Substitutions in a minibinder against a thioredoxin domain-containing protein

The target is a thioredoxin domain-containing protein from Lactobacillales. Its binding site combines strands, loops and a small part of its helical surface, with nonpolar side chains lying beside charged ones.

Target sequence: MQVTFLGDPIEVKGQPVQVGDSAPDAKVKDIQGQEQSLADLLKGKVTVLSVVPDVTTQTCHLQTKKFAELAAEGDWNFYTISRNLPSEFKQWNEDNHLNVQTLTDESGEFGDQYGLVINLGGKELLTRSVFVVDPQGVIQYRQIVEEVSEQPDYDPVIETVNRLQ

The starting design is a 72-residue minibinder that meets this site mainly through its second and third helices.

Starting sequence: SMSFEEIERAYAETYRLALAAWNELRTKNREAYNFTAKYMKRFSRMPTDKKKAAKALKFLIYLYELIAGVLR

Every structure and every change in binding described here comes from computation, and none has been checked by measurement. Each design makes one substitution in the running best, initially the starting design, and is compared with it.

1. Binder Phe35, on the second helix, rests against target Phe5, Leu120 and Gly121. Is binding lower or higher with leucine in place of Phe35? Prediction: Lower, so phenylalanine stays. Leucine reaches only Gly121, and binder Glu31 loses its own contact with that glycine. Although nonpolar, leucine probably lacks the breadth to cover Phe5 and Leu120 as the ring does.

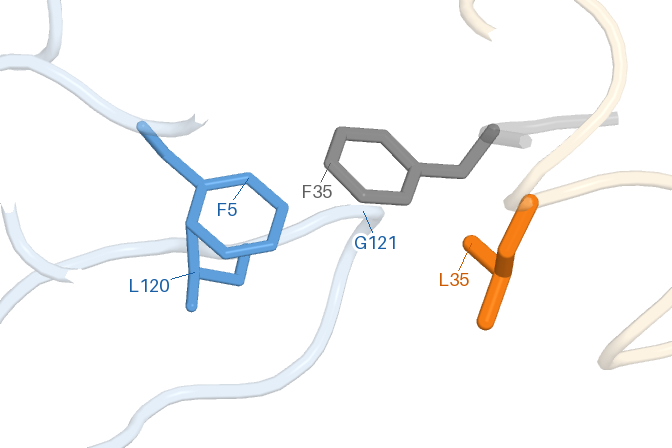
Leucine (orange) in place of binder Phe35 (gray), with target Phe5, Leu120 and Gly121 in blue. Dashes in these pictures mark polar contacts in a single prediction; the text follows the consensus of the predictions, so the two can differ.

2. Would asparagine in place of binder Phe35, the ring lying against target Phe5, Leu120 and Gly121, improve on the running best? Prediction: No, a large setback. Asparagine touches target Gly121 and Gly122 but neither hydrophobic side chain, and binder Glu31 again leaves Gly121. A small polar amide seems a poor partner for this oily patch.

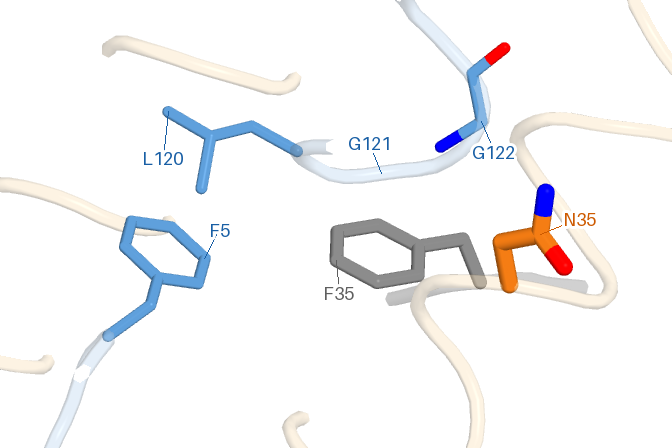
Asparagine in place of binder Phe35, with target Phe5, Leu120, Gly121 and Gly122.

3. On the third helix, binder Phe59 touches target Leu6 and Glu147. In what direction, if any, would valine in place of Phe59 move binding? Prediction: It stays about level, and the running best is unchanged. Valine keeps only Leu6, which binder Tyr62 stops touching. Farther along, binder Val70 meets target Asp54 and forms a backbone hydrogen bond to target Lys123, which binder Leu71 also contacts. These gains and losses may cancel.

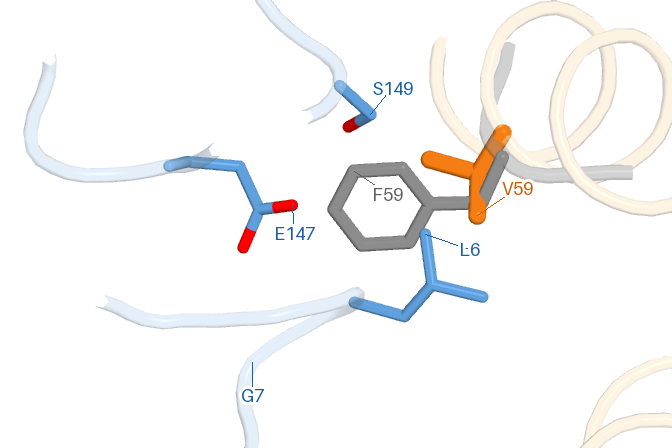
Valine in place of binder Phe59, with target Leu6, Gly7, Glu147 and Ser149.

4. Binder Lys38, on the second helix, forms a salt bridge with target Asp8. Is binding lower or higher with tyrosine in place of Lys38? Prediction: Neither; essentially the same, so lysine stays. Tyrosine hydrogen-bonds to Asp8 while, among other shifts, binder Tyr39 lets go of that residue. The lysine's charge may be dispensable because binder Arg42 also pairs with Asp8.

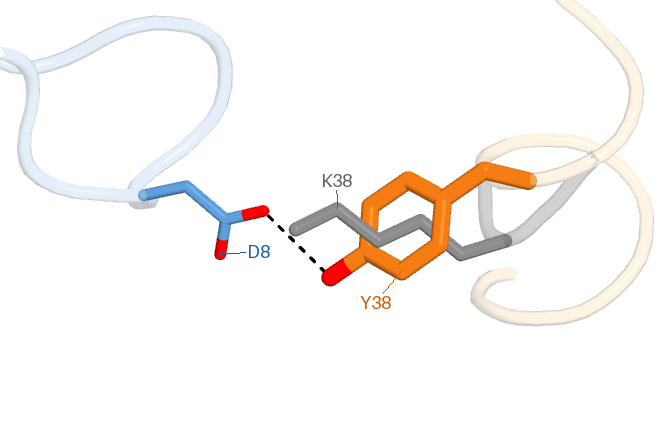
Tyrosine in place of binder Lys38, with target Asp8.

5. Would valine in place of binder Phe35, which covers target Phe5, Leu120 and Gly121, give a better binder? Prediction: No, a much weaker one. Valine retains only Gly121, and binder Glu31 loses touch with that residue. Valine is probably too short to span the patch, and branching next to the backbone is generally unfavorable in a helix.

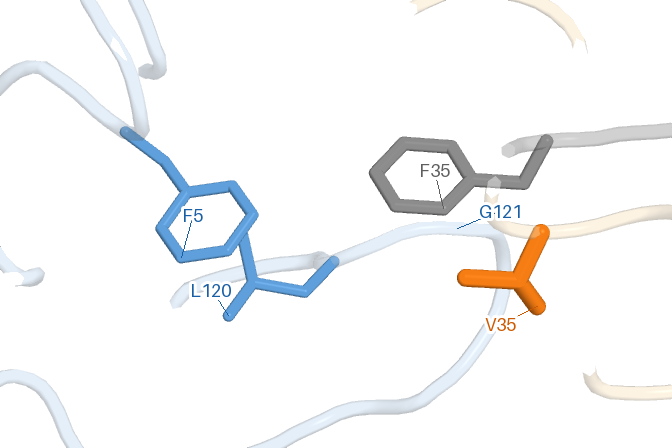
Valine in place of binder Phe35, with target Phe5, Leu120 and Gly121.

6. Binder Phe59 lies against target Leu6 and Glu147. Which way, if any, would aspartate in place of Phe59 move binding? Prediction: Upward, and this becomes the running best. Aspartate still touches Leu6 but sits near the like charge of target Glu150. Binder Lys58 gains a salt bridge to Glu150, and binder Leu66 reaches target Leu120. Meanwhile, binder Tyr62 and Leu63 leave Leu6, and Tyr62 also leaves target Thr57. The benefit may come from the neighbors' new interactions, since the aspartate's own contacts do not explain it.

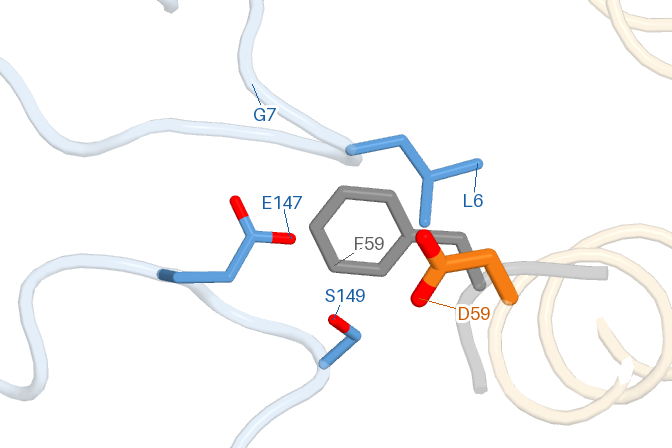
Aspartate in place of binder Phe59, with target Leu6, Gly7, Glu147 and Ser149.

7. Binder Gly69, late in the third helix, only grazes target Lys123. Does binding fall or rise with serine in place of Gly69? Prediction: Neither to any real extent, so glycine remains. Serine hydrogen-bonds to target Asp54 and Lys123, and binder Arg72 settles against target Thr56. The new hydrogen bonds may do little more than replace those made with water.

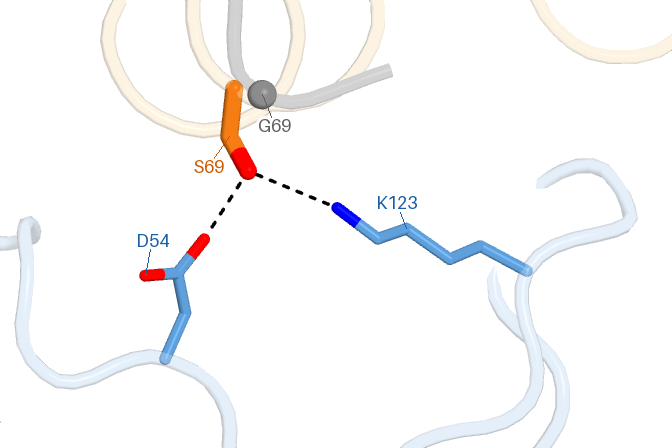
Serine in place of binder Gly69, with target Asp54 and Lys123.

8. Asn29, in a binder loop, makes only glancing contact with target Gly121. Would leucine in place of Asn29 improve the running best? Prediction: No, a major setback, and asparagine is kept. Leucine finds no lasting target contact. Binder Leu66 trades target Leu120 for Thr57, while binder Tyr62 and Leu63 regain target Thr57 and Leu6, respectively. These shifts do not readily explain so large a loss; asparagine may help shape the loop.

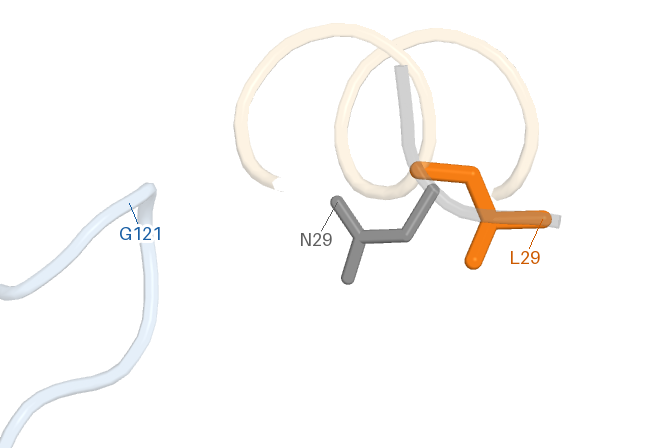
Leucine in place of binder Asn29, with target Gly121.

9. In what direction, if any, would binding move with threonine in place of binder Phe35, the partner of target Phe5, Leu120 and Gly121? Prediction: Sharply downward. Threonine touches Gly121 and hydrogen-bonds to the backbone of target Gly122. Binder Phe43 gains contact with target Leu6 and binder Tyr62 hydrogen-bonds to target Arg128, while binder Glu31 leaves Gly121. The additions apparently cannot make up for uncovering Phe5 and Leu120.

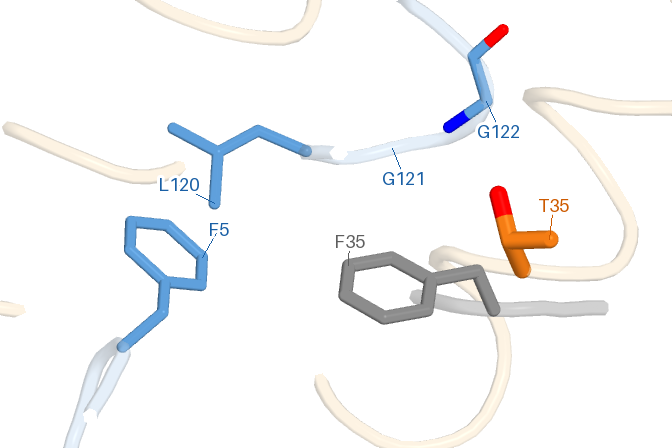
Threonine in place of binder Phe35, with target Phe5, Leu120, Gly121 and Gly122.

10. Binder Arg42, on the second helix, forms a salt bridge with target Asp8 and a hydrogen bond to the backbone of target Leu6. Is binding lower or higher with tryptophan in place of Arg42? Prediction: Far lower, so arginine stays. Tryptophan merely brushes Leu6, and both polar interactions disappear. This spot probably suits arginine's positive charge and flexible reach, which a rigid, neutral ring cannot supply.

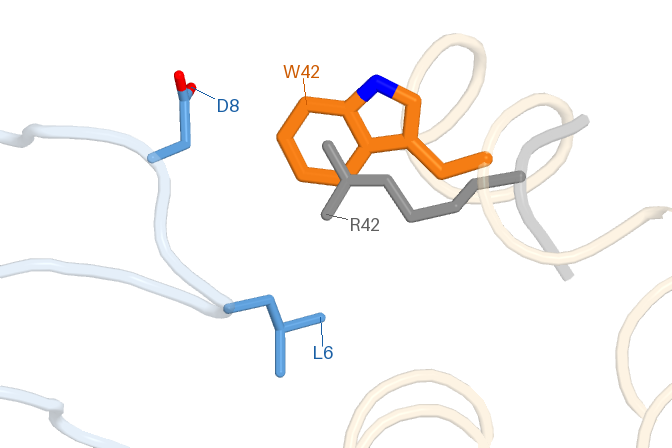
Tryptophan in place of binder Arg42, with target Leu6 and Asp8.

11. Binder Ile61, on the third helix, scarcely reaches target Gln58. Would threonine in place of Ile61 be an improvement? Prediction: No, it is a lateral change and is not carried forward. Threonine has no consistent target partner, though binder Arg72 gains contact with target Thr56. Position 61 seems too peripheral to matter much.

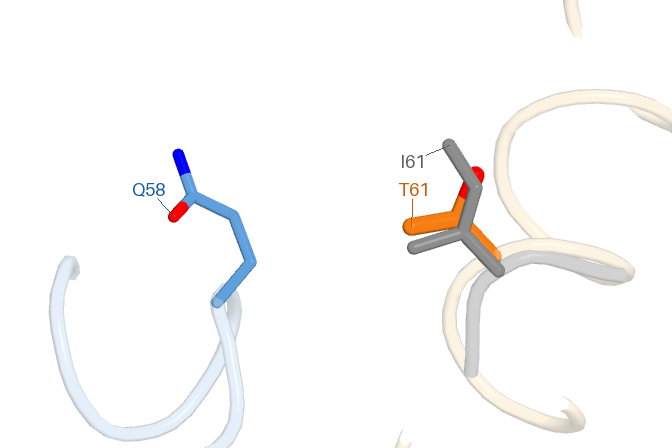
Threonine in place of binder Ile61, with target Gln58.

12. Binder Leu66, on the third helix, sits against target Phe5 and Leu120. In what direction, if any, would phenylalanine in place of Leu66 move binding? Prediction: Upward, so Phe66 joins Asp59 in the running best. The ring keeps both partners. Binder Phe35 now also reaches target Ile10, binder Tyr39 hydrogen-bonds to the backbone of Phe5, and binder Leu63 returns to target Leu6. The larger side chain probably fills the hydrophobic patch better and seats its neighbors more snugly.

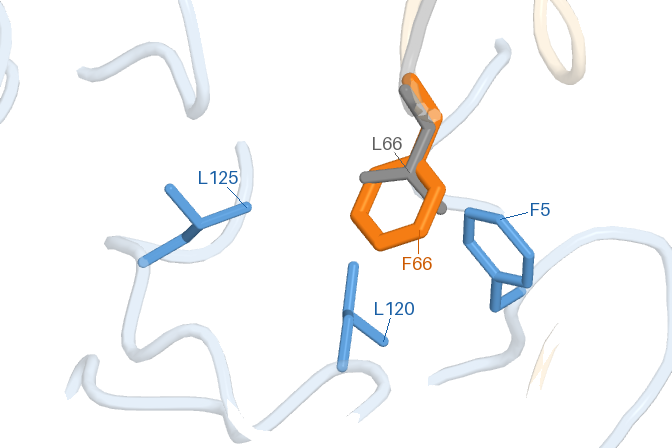
Phenylalanine in place of binder Leu66, with target Phe5, Leu120 and Leu125.

13. Binder Phe35 now contacts target Phe5, Ile10, Leu120 and Gly121. Is binding weaker or stronger with aspartate in place of Phe35? Prediction: Much weaker. Aspartate holds on to Gly121 alone, which binder Ala32 also comes to touch. The lost hydrophobic packing is a likely cause, perhaps compounded by placing a charge beside nonpolar side chains.

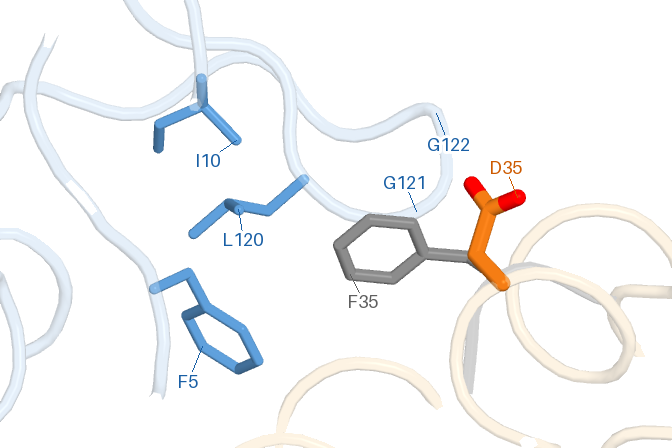
Aspartate in place of binder Phe35, with target Phe5, Ile10, Leu120, Gly121 and Gly122.

14. Binder Tyr39, on the second helix, lies across target Phe5, Leu6 and Asp8, hydrogen-bonding to Asp8 and the backbone of Phe5. Would phenylalanine in place of Tyr39 improve the running best? Prediction: No, it is a sideways step, and tyrosine stays. The ring keeps its packing, but the hydrogen bonds vanish, as does a salt bridge between binder Arg72 and target Glu88. This suggests that the hydroxyl adds little to what the ring provides.

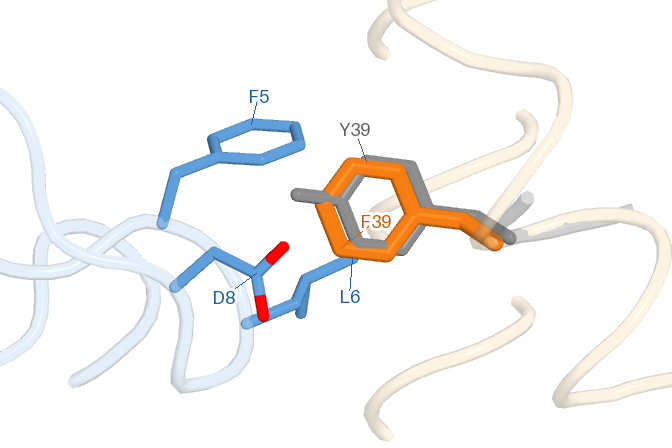
Phenylalanine in place of binder Tyr39, with target Phe5, Leu6 and Asp8.

15. Binder Glu65, on the third helix, touches target Thr57 and Gln58 and hydrogen-bonds to the latter's backbone. Which way, if any, would glutamine in place of Glu65 move binding? Prediction: It essentially stays put, and glutamate is retained. Glutamine makes the same contacts, so shape and hydrogen bonding probably count for more here than negative charge.

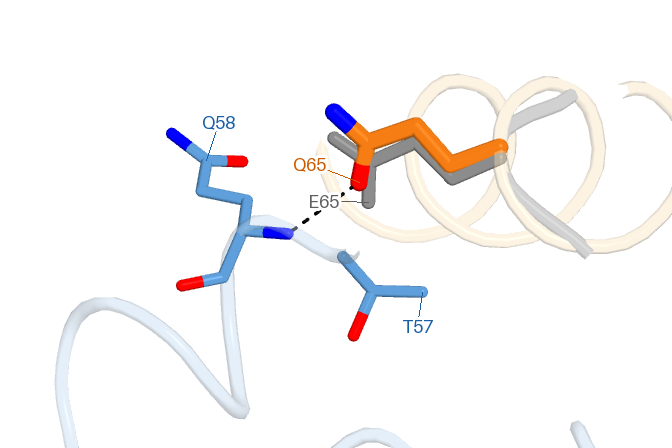
Glutamine in place of binder Glu65, with target Thr57 and Gln58.

16. Binder Val70, near the end of the third helix, just skims target Lys123. Is binding lower or higher with isoleucine in place of Val70? Prediction: Neither; about the same, so valine stays. Isoleucine touches Lys123 just as lightly, and the backbone of binder Gly69 loses its hydrogen bond to that lysine. The extra carbon seems to find little surface to bury.

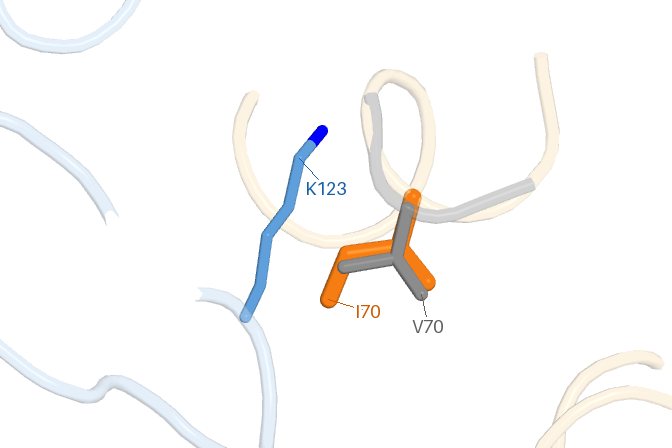
Isoleucine in place of binder Val70, with target Lys123.

17. Would glutamate in place of binder Ile61, which has only marginal contact with target Gln58, give a better binder? Prediction: No, a comparable one, and the running best stands. Glutamate makes no persistent contact with the target, and binder Arg72 loses its salt bridge to target Glu88. As with threonine, the result suggests a tolerant position at the rim of the interface.

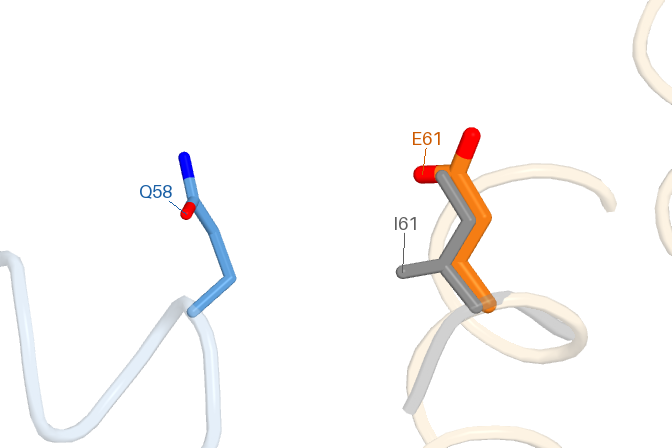
Glutamate in place of binder Ile61, with target Gln58.

18. Binder Phe35 nestles among target Phe5, Ile10, Leu120 and Gly121. In what direction, if any, would arginine in place of Phe35 move binding? Prediction: Steeply downward, so phenylalanine remains. The modelled complex is too uncertain for new contacts to be described. A long, charged side chain is plausibly a poor match for this nonpolar surface.

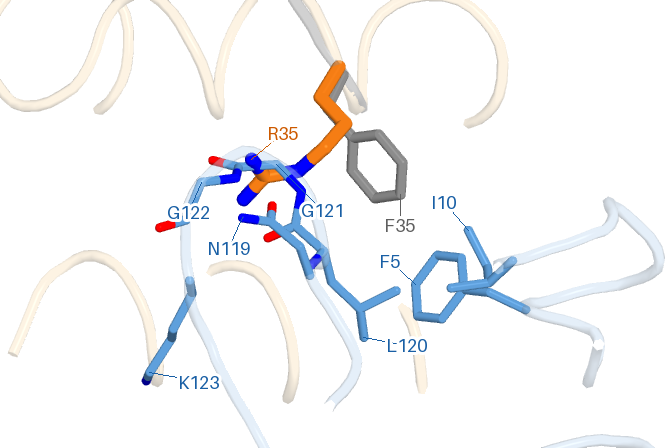
Arginine in place of binder Phe35, overlaid on the earlier design's pose, with target residues including Phe5, Ile10, Leu120 and Lys123.

19. Binder Phe66 presses against target Phe5 and Leu120. Is binding lower or higher with alanine in place of Phe66? Prediction: Lower, and phenylalanine is kept. Alanine touches Phe5 but not Leu120, and binder Phe35 loses target Ile10. Since both leucine and alanine trail phenylalanine, this position probably rewards a side chain large enough to fill the space.

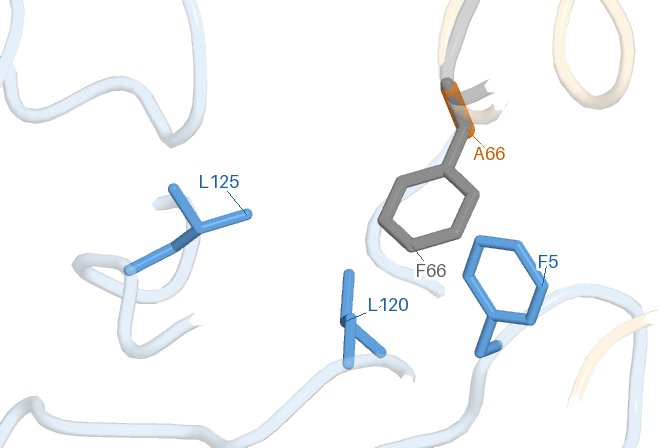
Alanine in place of binder Phe66, with target Phe5, Leu120 and Leu125.

The best overall is design 12, with aspartate in place of Phe59 and phenylalanine in place of Leu66. It is predicted to bind far better than the starting design, and its interface is modelled with confidence.

Final sequence: SMSFEEIERAYAETYRLALAAWNELRTKNREAYNFTAKYMKRFSRMPTDKKKAAKALKDLIYLYEFIAGVLR

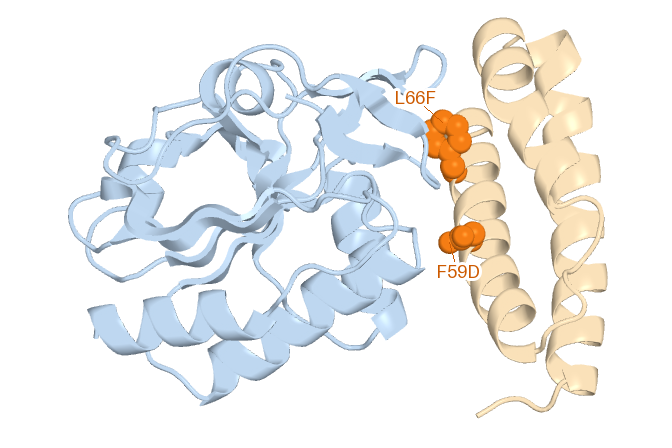
The whole final complex, with the target in pale blue, the binder in pale orange and the substituted binder side chains, Asp59 and Phe66, as orange spheres.

What does this target want from a binder? The predictions favor phenylalanine at binder positions 35 and 66, together covering target Phe5, Ile10 and Leu120. Position 35 is especially demanding: leucine lowers predicted binding, and valine, threonine, asparagine, aspartate and arginine lower it greatly. Beside this patch, the predictions favor arginine at binder position 42 to engage target Asp8 and the Leu6 backbone. Tyrosine and phenylalanine serve about equally at position 39, as do lysine and tyrosine at 38.

On the third helix, the predictions prefer aspartate to phenylalanine at position 59, possibly through its neighbors, as binder Lys55 and Lys58 both pair with target Glu150 in the final model. Position 65 accepts glutamate or glutamine against the backbone of target Gln58. Binder Tyr62 lies against target Phe5, Val148 and Ser149, and binder Arg72 pairs with target Asp54 and Glu88, though no design tests either position.

The substitutions tried at the binder's peripheral positions 61, 69 and 70 offer no expected gain. The predictions argue against shrinking the side chains at 35 and 66, putting polar or charged groups at 35, exchanging Arg42 for a bulky neutral ring, and placing leucine at loop position 29, however little Asn29 touches the target.